# Fitting an antibody to a Roadblock/LC7 family protein

A surface that mixes leucines with lysines, arginines and exposed backbone poses a chemical problem: a binder must cover the nonpolar patches without stranding polar groups that water would otherwise satisfy. Here that surface belongs to a putative regulator of Ras-like GTPase activity (Roadblock/LC7/MglB family) from Rhodanobacteraceae, and the binder is an antibody Fv. All structures and binding effects below are computed, not measured.

Target sequence: MSKVRPAKLSRELARKVLEGYGEVAGVQCAVLFSSDGFEIASHAADAAASARLAAIGSSLAALGTALAGEAGLGDFERTTIESNGGAVTIMRVGSSRSMSLAVVAGKDAVLGQLLWATQRCCQALAKLLDP

Starting antibody: VH: EVQLVESGGGLVQPGGSLRLSCAASGFTLDEYIMHWVRQAPGKGLEWVGWIFSKADLTNYADSVKGRFTISADTSKNTAYLQMNSLRAEDTAVYYCARNHERLDPYKQSNLYIGYWGQGTLVTVSS VL: DIQMTQSPSSLSASVGDRVTITCRASQDIGDDLAWYQQKPGKAPKLLIYSADKLQSGVPSRFSGSGSGTDFTLTISSLQPEDFATYYCQQGFGLPLTFGQGTKVEIK

Co-folded model of the target and the binder:
């Protein structure tokens, strides 16, 4: 049996989905990753930075899952970290594969638009990757 | 009994527009990458672009990027090629084609063309 | 772009001959290579995919081999219905690209 990770062609297609959503105003970086911190696809200027974001994002999602479970709230869906330089949103992608999308946006991004665009991106990725 | 039937070809002046249709039967269109390939008279094959309609993904050859748009209507099981700003060098037989294998994200899949339509001729001439 | 170069551009052969057509990629494409047959006035038809796998319904006299940059299509015993133009195509990268074609004529 193959590993849980998507095959090469599907990772290339996921990158194209991310590129389309990278054109949303204020988005600097988008990274799709697995629960073990594997970078599945990214749209970023710096490949080393996207790999680090995948690793950090997977740890944050794991902590979010643990916190939601301890609080009796069920499964992790998303988290948003707002700062004076912008925001990072991490959302769960699909239901069967434990994948997440991290999106980094600058200070001029409108948070509601960012969340909406990130959700649409997650839906497209799930249609591609979550059979 | 996979079938692909192109239509909409014809004569058009430079700068004009034309929409080609590809009616598919024997399979569900959004399960496969769909290609357009063209062949100028007496020449070889040139890939034009693709669509994977399930995820609303398209890709285009540089020669047509910005001028051509590939789309699909899954309720009609039909793909489309909208051609704008046509040039004499766009004169060709245009083939609609289905990728060989269904896209499975966790199995190796390659970009081979398993089935071709009969083609429709587009002539761009003053 | 990955360039695909076929050799020869044309050939003539007799019924029963073994025919070999080669295709060279400008970079390593693994086994991501397909072969197509096109008869005059008809659409292309897939013969071989993944360099060496025979498409369903294609006669067993057709075979493919190779990997990396050098690929071969072989017709073990040429038949009158095999006169056609043959194209290779790489599926490794975008844009998808085809060889220029090899015309096979029967003597």
């Amino acid at each position: 049996m193959s590993k849980v990770r998507p095959a090469k062609l599907s990772r290339e297609l996921a990158r194209k989905v991310l590129e389309g959503y990278g054109e949303v105003a204020g988005v600097q970086c988008a990274v799709l990753f697995s629960s073990d911190g594997f970078e599945i696809a990214s749209h970023a200027a710096d490949a080393a930075a996207s790999a680090r974001l995948a690793a950090i994002g997977s740890s944050l999602a794991a902590l979010g899952t643990a916190l939601a479970g301890e609080a009796g709230l069920g499964d992790f869906e998303r988290t948003t970290i707002e700062s004076n330089g912008g925001a990072v949103t991490i959302m769960r992608v699909g239901s069967s594969r434990s994948m997440s999308l991290a999106v980094v946006a600058g200070k001029d991004a409108v948070l509601g638009q960012l969340l909406w665009a990130t959700q649409r991106c997650c839906q497209a990725l799930a249609k591609l990757l979550d059979p | 009994e996979v079938q692909l039937v192109e239509s909409g070809g014809g004569l058009v002046q430079p700068g004009g527009s034309l929409r080609l249709s590809c009616a598919a039967s024997g399979f569900t269109l959004d399960e496969y990458i769909m290609h357009w390939v063209r062949q100028a008279p007496g020449k070889g094959l040139e890939w034009v672009g693709w669509i994977f309609s399930k995820a609303d993904l398209t890709n285009y050859a540089d020669s047509v990027k910005g001028r051509f748009t590939i789309s699909a209507d899954t309720s009609k099981n039909t793909a489309y090629l909208q051609m704008n700003s046509l040039r004499a060098e766009d004169t060709a037989v245009y083939y609609c084609a289905r990728n060989h294998e269904r896209l499975d994200p966790y199995k190796q899949s390659n970009l081979y063309i398993g089935y071709w339509g009969q083609g429709t001729l587009v002539t761009v001439s003053s | 772009d990955i360039q695909m170069t076929q050799s020869p551009s044309s050939l003539s052969a007799s019924v029963g001959d073994r025919v070999t057509i080669t295709c060279r990629a400008s970079q390593d494409i693994g086994d991501d290579l397909a072969w197509y047959q096109q008869k005059p006035g008809k659409a292309p038809k897939l013969l071989i995919y993944s360099a060496d796998k025979l498409q369903s319904g294609v006669p067993s006299r057709f075979s493919g081999s190779g990997s990396g940059t050098d690929f071969t299509l072989t017709i073990s015993s040429l038949q009158p219905e095999d006169f056609a133009t043959y194209y290779c195509q790489q599926g490794f990268g975008l844009p998808l690209t085809f060889g220029q074609g090899t015309k096979v004529e029967i003597k």

Numbering runs sequentially along each chain, without an antibody scheme. Antibody residues are marked VH or VL, and all others belong to the target. Each variant is compared with the working design, the best so far.

## VH proline 105 to valine

Q: VH Pro105, in CDR-H3, rests against Leu129 and Pro131 and shares a backbone hydrogen bond with Ala7. What does valine do here?

A: It gives a far poorer predicted binder, with no reliable pose. Proline's ring restricts the backbone, so it may hold the loop in shape.

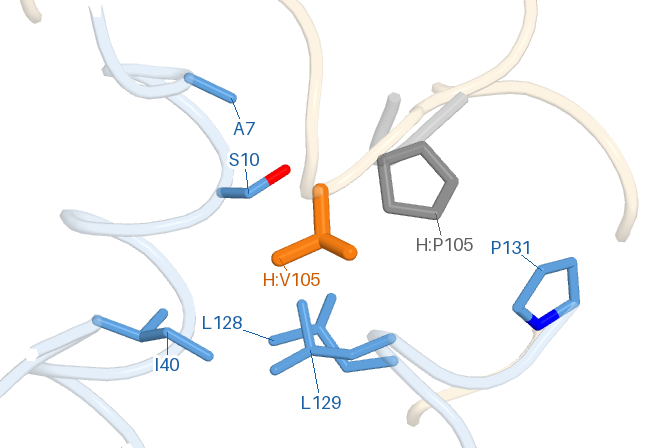
VH proline 105 to valine near target Ala7, Leu129 and Pro131, with the old side chain gray, the new one orange and target residues blue. Throughout, dashed lines are the polar contacts of just the one model drawn; the text follows the consensus of the predictions, so the two can differ.

## VH proline 105 to tryptophan

Q: How does tryptophan fare in place of that proline, beside Leu129 and Pro131?

A: This variant is a much poorer predicted binder, and its placement is uncertain. Added surface apparently cannot replace proline's compact, constrained shape.

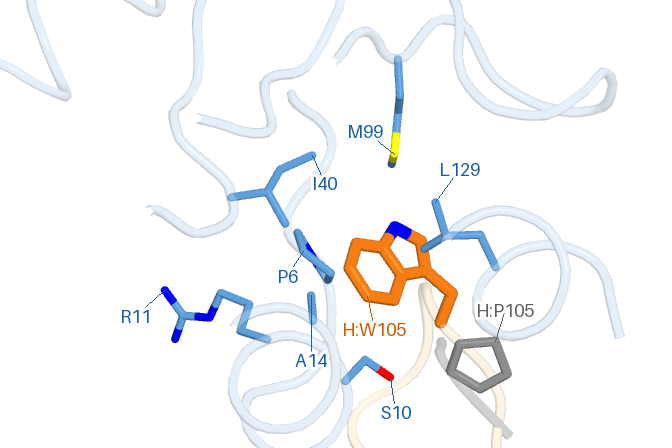
VH proline 105 to tryptophan, with target Pro6, Ser10, Met99 and Leu129.

## VH tyrosine 106 to valine

Q: VH Tyr106 lies against Val4, Arg5, Pro6 and Arg97 and hydrogen-bonds to the Leu129 backbone. What follows from substituting valine?

A: A far poorer predicted binder results, without a dependable pose. Valine has no hydroxyl and is probably too short to span these parts of the target.

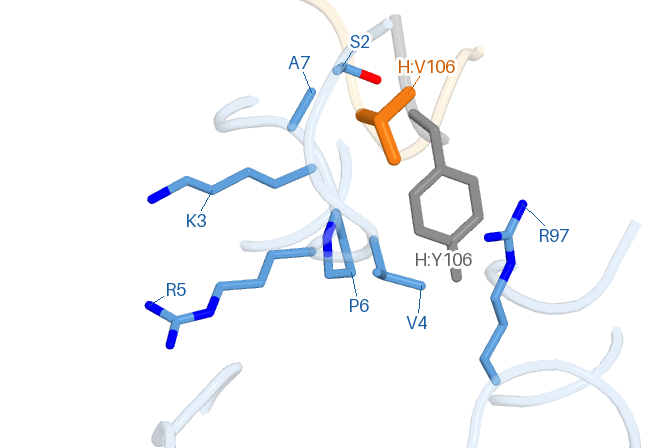
VH tyrosine 106 to valine, laid onto the earlier design's pose near target Val4, Arg5, Pro6 and Arg97.

## VH alanine 55 to valine and tyrosine 106 to isoleucine

Q: VH Ala55, in CDR-H2, grazes Ala124 and Leu128, while VH Tyr106 bridges the target's N-terminal stretch and Leu129. What if they become valine and isoleucine, respectively?

A: The pair makes a much poorer predicted binder, and no trustworthy pose emerges. Losing tyrosine is the likely cause given the previous variant, though the effects are not separated.

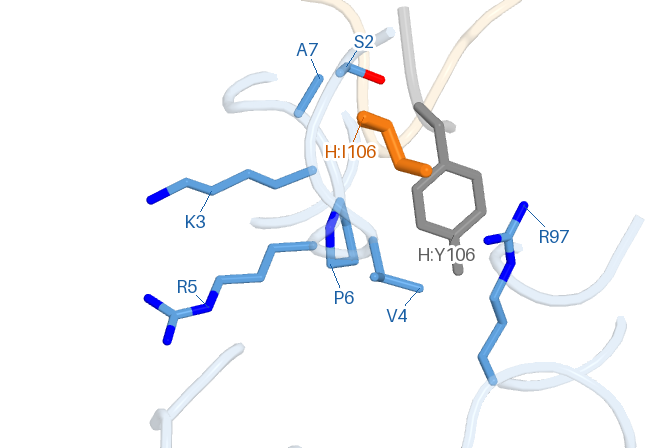
VH tyrosine 106 to isoleucine, laid onto the earlier design's pose near target Val4, Arg5, Pro6 and Arg97.

## VH leucine 103 to tyrosine

Q: VH Leu103, in CDR-H3, sits against Leu9. What changes with tyrosine?

A: The variant is a better predicted binder and becomes the working design. Tyrosine packs against Ser10 and Leu128 and hydrogen-bonds to the Leu128 backbone. A long ring with a polar tip seems suited to linking these two helices.

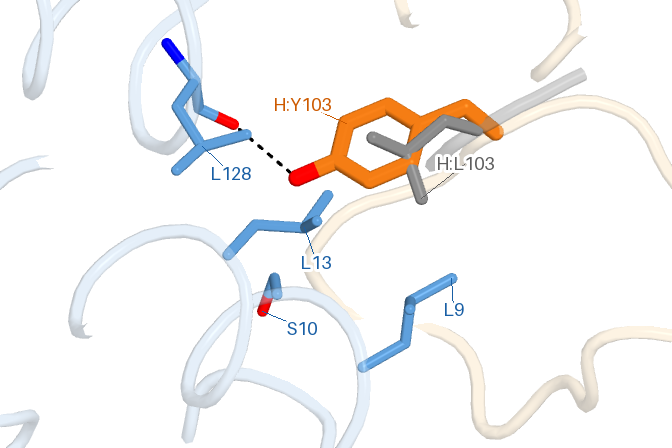
VH leucine 103 to tyrosine, with target Leu9, Ser10, Leu13 and Leu128.

## VH serine 109 to glutamine

Q: VH Ser109 only brushes Leu9. How does the longer glutamine compare?

A: It is a comparable predicted binder, so serine stays. Glutamine also just skims Leu9, apparently finding no use for its amide.

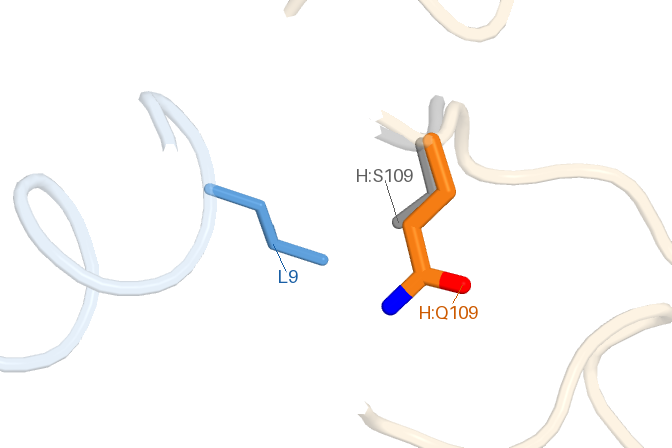
VH serine 109 to glutamine, with target Leu9.

## VH glutamate 101 to histidine and glutamine 108 to glutamate

Q: VH Glu101 has no lasting target contact, and VH Gln108 lightly touches Ala7 and Lys8. What comes of histidine at 101 with glutamate at 108?

A: Together they give a better predicted binder, and both are carried forward. VH His101 makes no steady contact either, but VH Glu108 packs against Ala7 and hydrogen-bonds to the Lys8 backbone. A carboxylate is a good acceptor for backbone NH groups, which may help, although neither substitution can be credited alone.

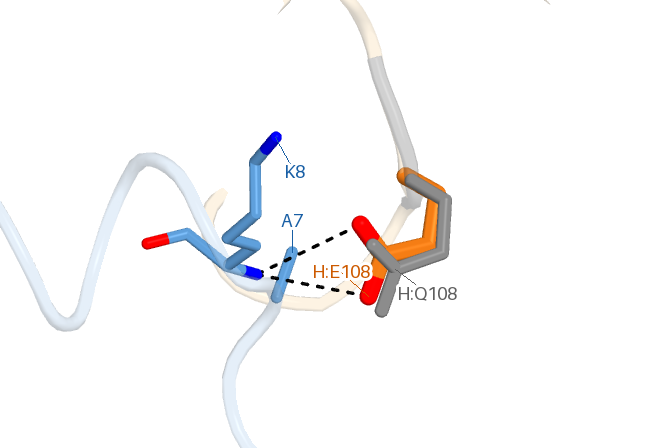
VH glutamine 108 to glutamate, with target Ala7 and Lys8.

## VH serine 109 to glutamine, with glutamate at 108

Q: VH Ser109 still grazes Leu9. What does glutamine do beside the new glutamate?

A: The variant is an equivalent predicted binder and is not kept. Glutamine has no persistent target contact, suggesting that the slight touch on Leu9 matters little.

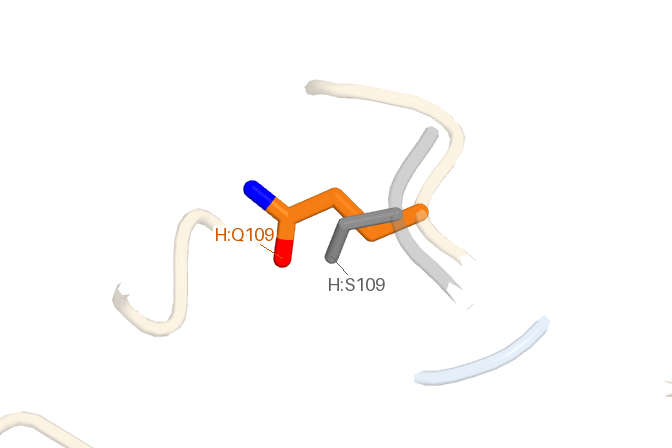
VH serine 109 to glutamine, with no target residue close enough to draw.

## VH proline 105 to arginine

Q: VH Pro105 now makes backbone hydrogen bonds to Ala7 and Ser10 while packing against Leu129 and Pro131. How does arginine do?

A: Arginine yields a poorer predicted binder. It keeps those contacts and adds a hydrogen bond to the Leu129 backbone, and VH Tyr103 gains one to Ser10. However, VH Tyr106 loses its own bond to Leu129 and its packing on Arg97. Arginine may compete with its neighbor while also loosening the loop.

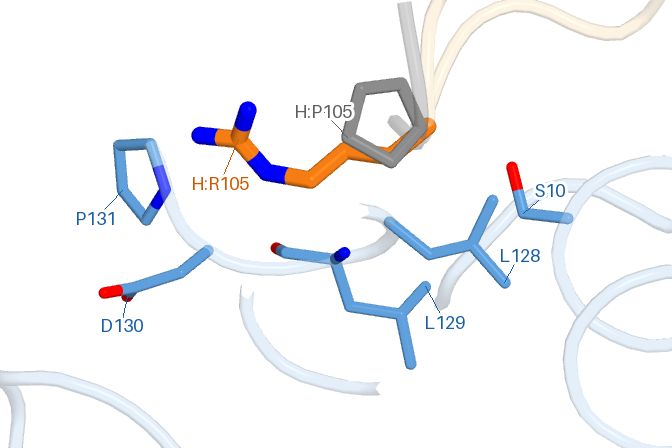
VH proline 105 to arginine, with target Ser10, Leu129 and Pro131.

## VH tyrosine 106 to aspartate

Q: The contacts of VH Tyr106 include Val4, Arg5, Pro6 and Arg97. What is the effect of aspartate?

A: This is a poorer predicted binder. Aspartate forms a salt bridge with Arg97 but gives up the packing and the Leu129 hydrogen bond. An exposed ion pair probably cannot repay the ring's broad coverage.

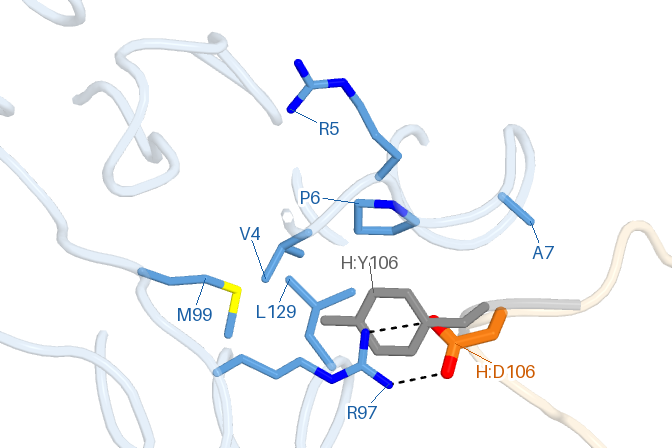
VH tyrosine 106 to aspartate, with target Val4, Pro6, Arg97 and Leu129.

## VH glutamate 108 to valine and leucine 111 to arginine

Q: VH Glu108 engages Ala7 and the Lys8 backbone, and VH Leu111 covers Leu9. What happens with valine at 108 and arginine at 111?

A: The outcome is a far poorer predicted binder. Arginine still packs against Leu9 and forms a salt bridge with Glu12, but valine loses the hydrogen bond and hardly reaches Ala7. VH Tyr106 also slips off Arg97. Either the lost bond or a charge beside Leu9 could be responsible.

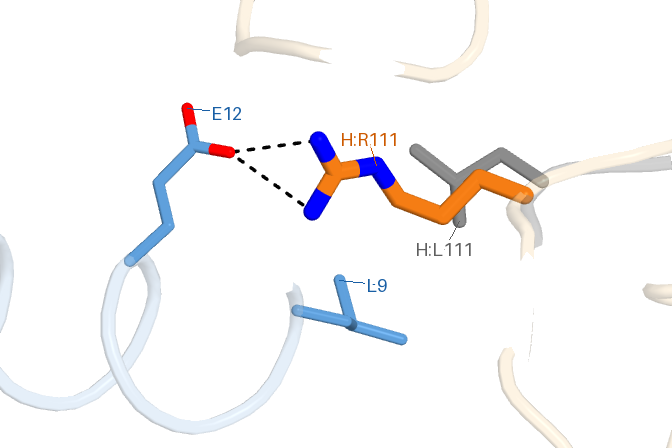
VH leucine 111 to arginine, with target Leu9 and Glu12.

## VH proline 105 to arginine and serine 109 to threonine

Q: VH Pro105 nestles against Leu129 and Pro131, and VH Ser109 skims Leu9. How do arginine at 105 and threonine at 109 combine?

A: They make a much poorer predicted binder. Threonine packs against Leu9 and arginine extends its contacts to Asp130, while VH Tyr106 again loses Arg97 and its Leu129 bond. The contacts do not explain why this fares worse than arginine alone.

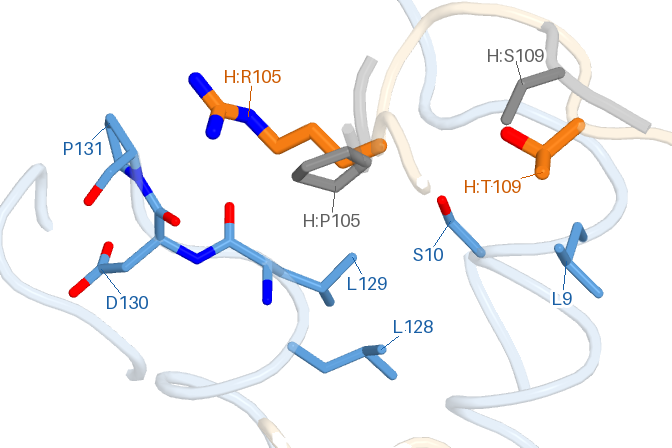
VH proline 105 to arginine and serine 109 to threonine, with target Leu9, Leu129, Asp130 and Pro131.

## VH glutamate 108 to leucine

Q: VH Glu108 lies against Ala7 and hydrogen-bonds to the Lys8 backbone. What does leucine alone do there?

A: It produces a poorer predicted binder. Leucine keeps no steady target contact, which suggests that this exposed backbone needs a polar partner.

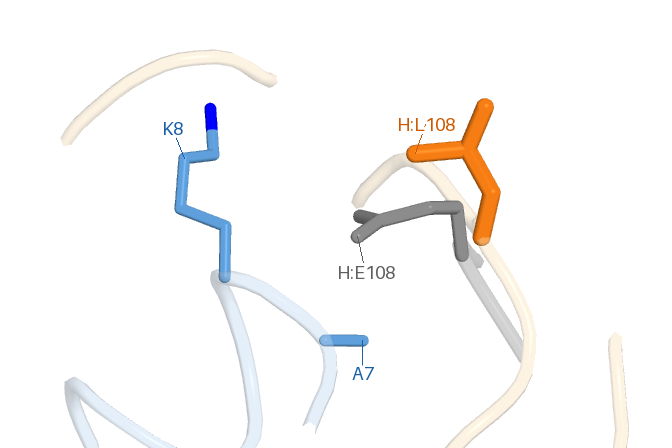
VH glutamate 108 to leucine, with target Ala7 and Lys8.

## VH tyrosine 103 to lysine and proline 105 to tyrosine

Q: VH Tyr103 now touches Ser10, Leu13 and Leu128, and VH Pro105 meets Ala7, Ser10, Leu129 and Pro131. What if they become lysine and tyrosine, respectively?

A: The variant is a far poorer predicted binder and has no credible pose. Placing a charge among leucines and removing the proline ring are both plausible causes.

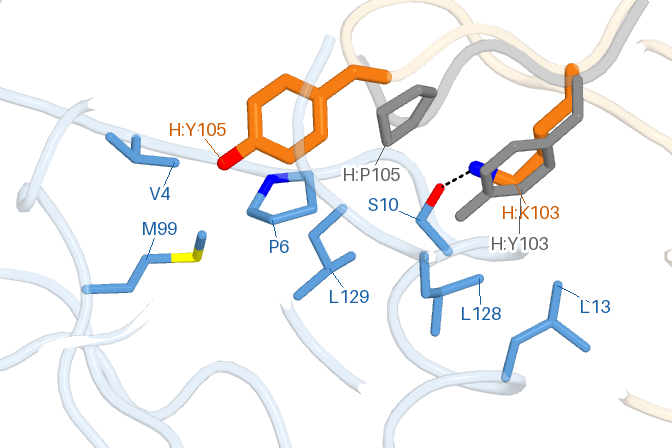
VH tyrosine 103 to lysine and proline 105 to tyrosine, with target Ser10, Leu13, Leu128 and Leu129.

## VH tyrosine 106 to leucine and VL phenylalanine 92 to tyrosine

Q: VH Tyr106 reaches from Val4 to Arg97 and Leu129, and the backbone of VL Phe92, in CDR-L3, hydrogen-bonds to Lys8. What follows from leucine at VH 106 with tyrosine at VL 92?

A: A poorer predicted binder emerges. VL Tyr92 preserves the backbone bond, whereas leucine only grazes Val4 through Ala7. Losing VH Tyr106 is the likelier cause, consistent with the other substitutions there.

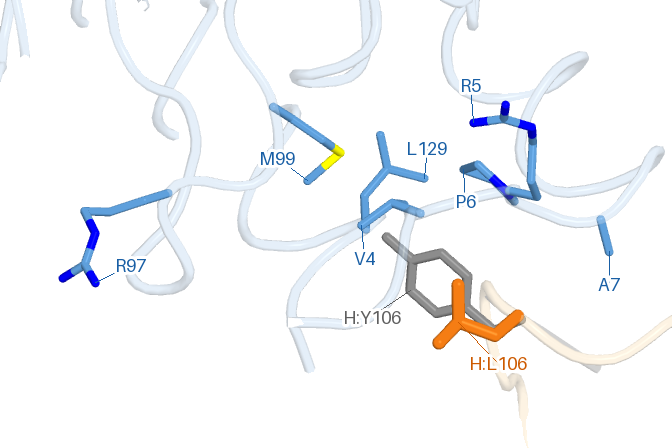
VH tyrosine 106 to leucine, with target Val4, Arg5, Pro6 and Ala7.

## VH alanine 55 to isoleucine

Q: VH Ala55 makes only glancing contact with Leu128. What does isoleucine bring?

A: It gives a better predicted binder, which becomes the working design. Isoleucine packs against Ala124, Lys127 and Leu128, probably covering helix surface that alanine leaves open. VH Leu57 trades Leu128 for Lys16, and VH Tyr103 gains a hydrogen bond to Ser10.

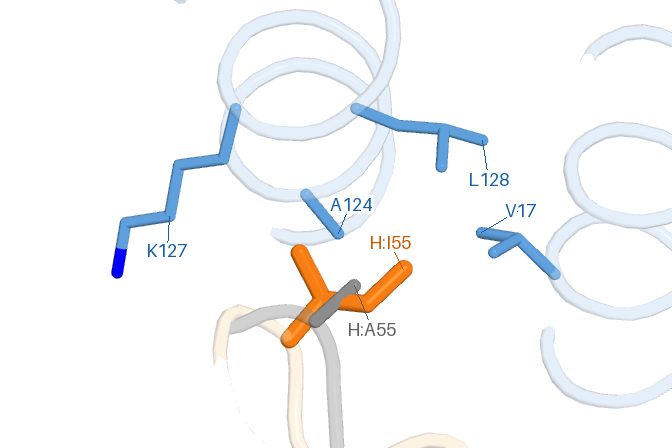
VH alanine 55 to isoleucine, with target Ala124, Lys127 and Leu128.

## VH serine 109 to glutamine, with isoleucine at 55

Q: VH Ser109 remains at the fringe of Leu9. How does glutamine fare in this setting?

A: It is a similar predicted binder, and serine is retained. Glutamine again just brushes Leu9, and VH Tyr103 loses its Ser10 hydrogen bond at no evident cost.

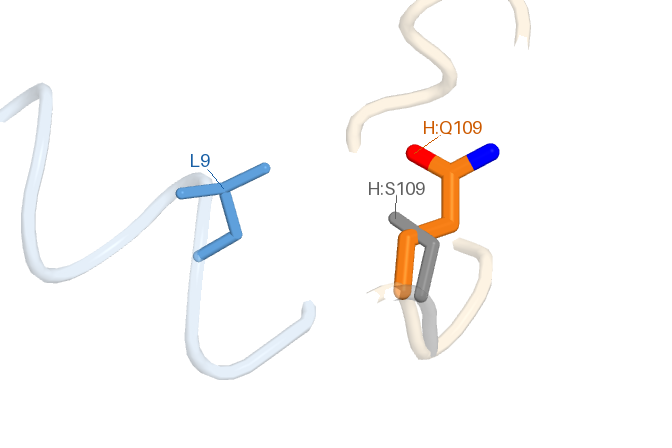
VH serine 109 to glutamine, with target Leu9.

## The resulting design

The best design overall carries VH alanine 55 to isoleucine, glutamate 101 to histidine, leucine 103 to tyrosine and glutamine 108 to glutamate. It is a far better predicted binder than the starting antibody, with a confidently modelled interface.

Final antibody: VH: EVQLVESGGGLVQPGGSLRLSCAASGFTLDEYIMHWVRQAPGKGLEWVGWIFSKIDLTNYADSVKGRFTISADTSKNTAYLQMNSLRAEDTAVYYCARNHHRYDPYKESNLYIGYWGQGTLVTVSS VL: DIQMTQSPSSLSASVGDRVTITCRASQDIGDDLAWYQQKPGKAPKLLIYSADKLQSGVPSRFSGSGSGTDFTLTISSLQPEDFATYYCQQGFGLPLTFGQGTKVEIK

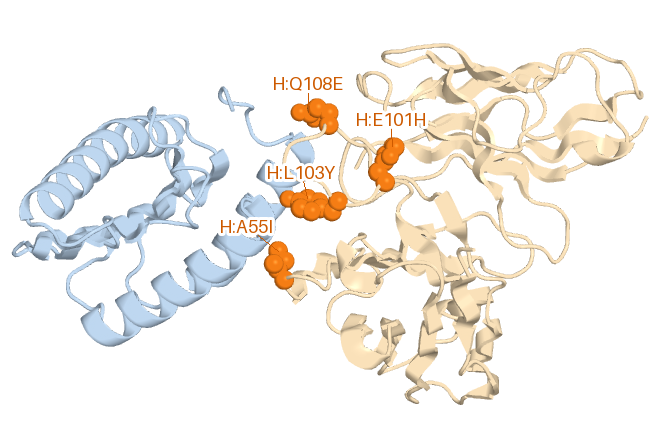
The whole final complex, with the target pale blue, the antibody pale orange and side chains that differ from the start as orange spheres.

## What this target wants from a binder

The predictions favor nonpolar cover for the helices, with polar groups placed to meet exposed backbone. In CDR-H3, that means a rigid proline at VH 105, a tyrosine at VH 106 spanning the N-terminal stretch, Arg97 and Leu129, and another at VH 103 reaching Leu13 and Leu128. At VH 108, they favor a hydrogen-bond acceptor such as glutamate facing the Lys8 backbone, and at VH 55, isoleucine against Ala124, Lys127 and Leu128.

VH Ile33, Trp50, Phe52, Leu57 and Leu111 complete the modelled cover of Leu9, Leu13, Val17 and Leu128, while VL Asp32 forms a salt bridge with Lys8. Serine and glutamine serve about equally at VH 109.

The predictions argue against replacing VH Pro105 or Tyr106, putting an aliphatic side chain at VH 108, or giving up broad packing for a single salt bridge.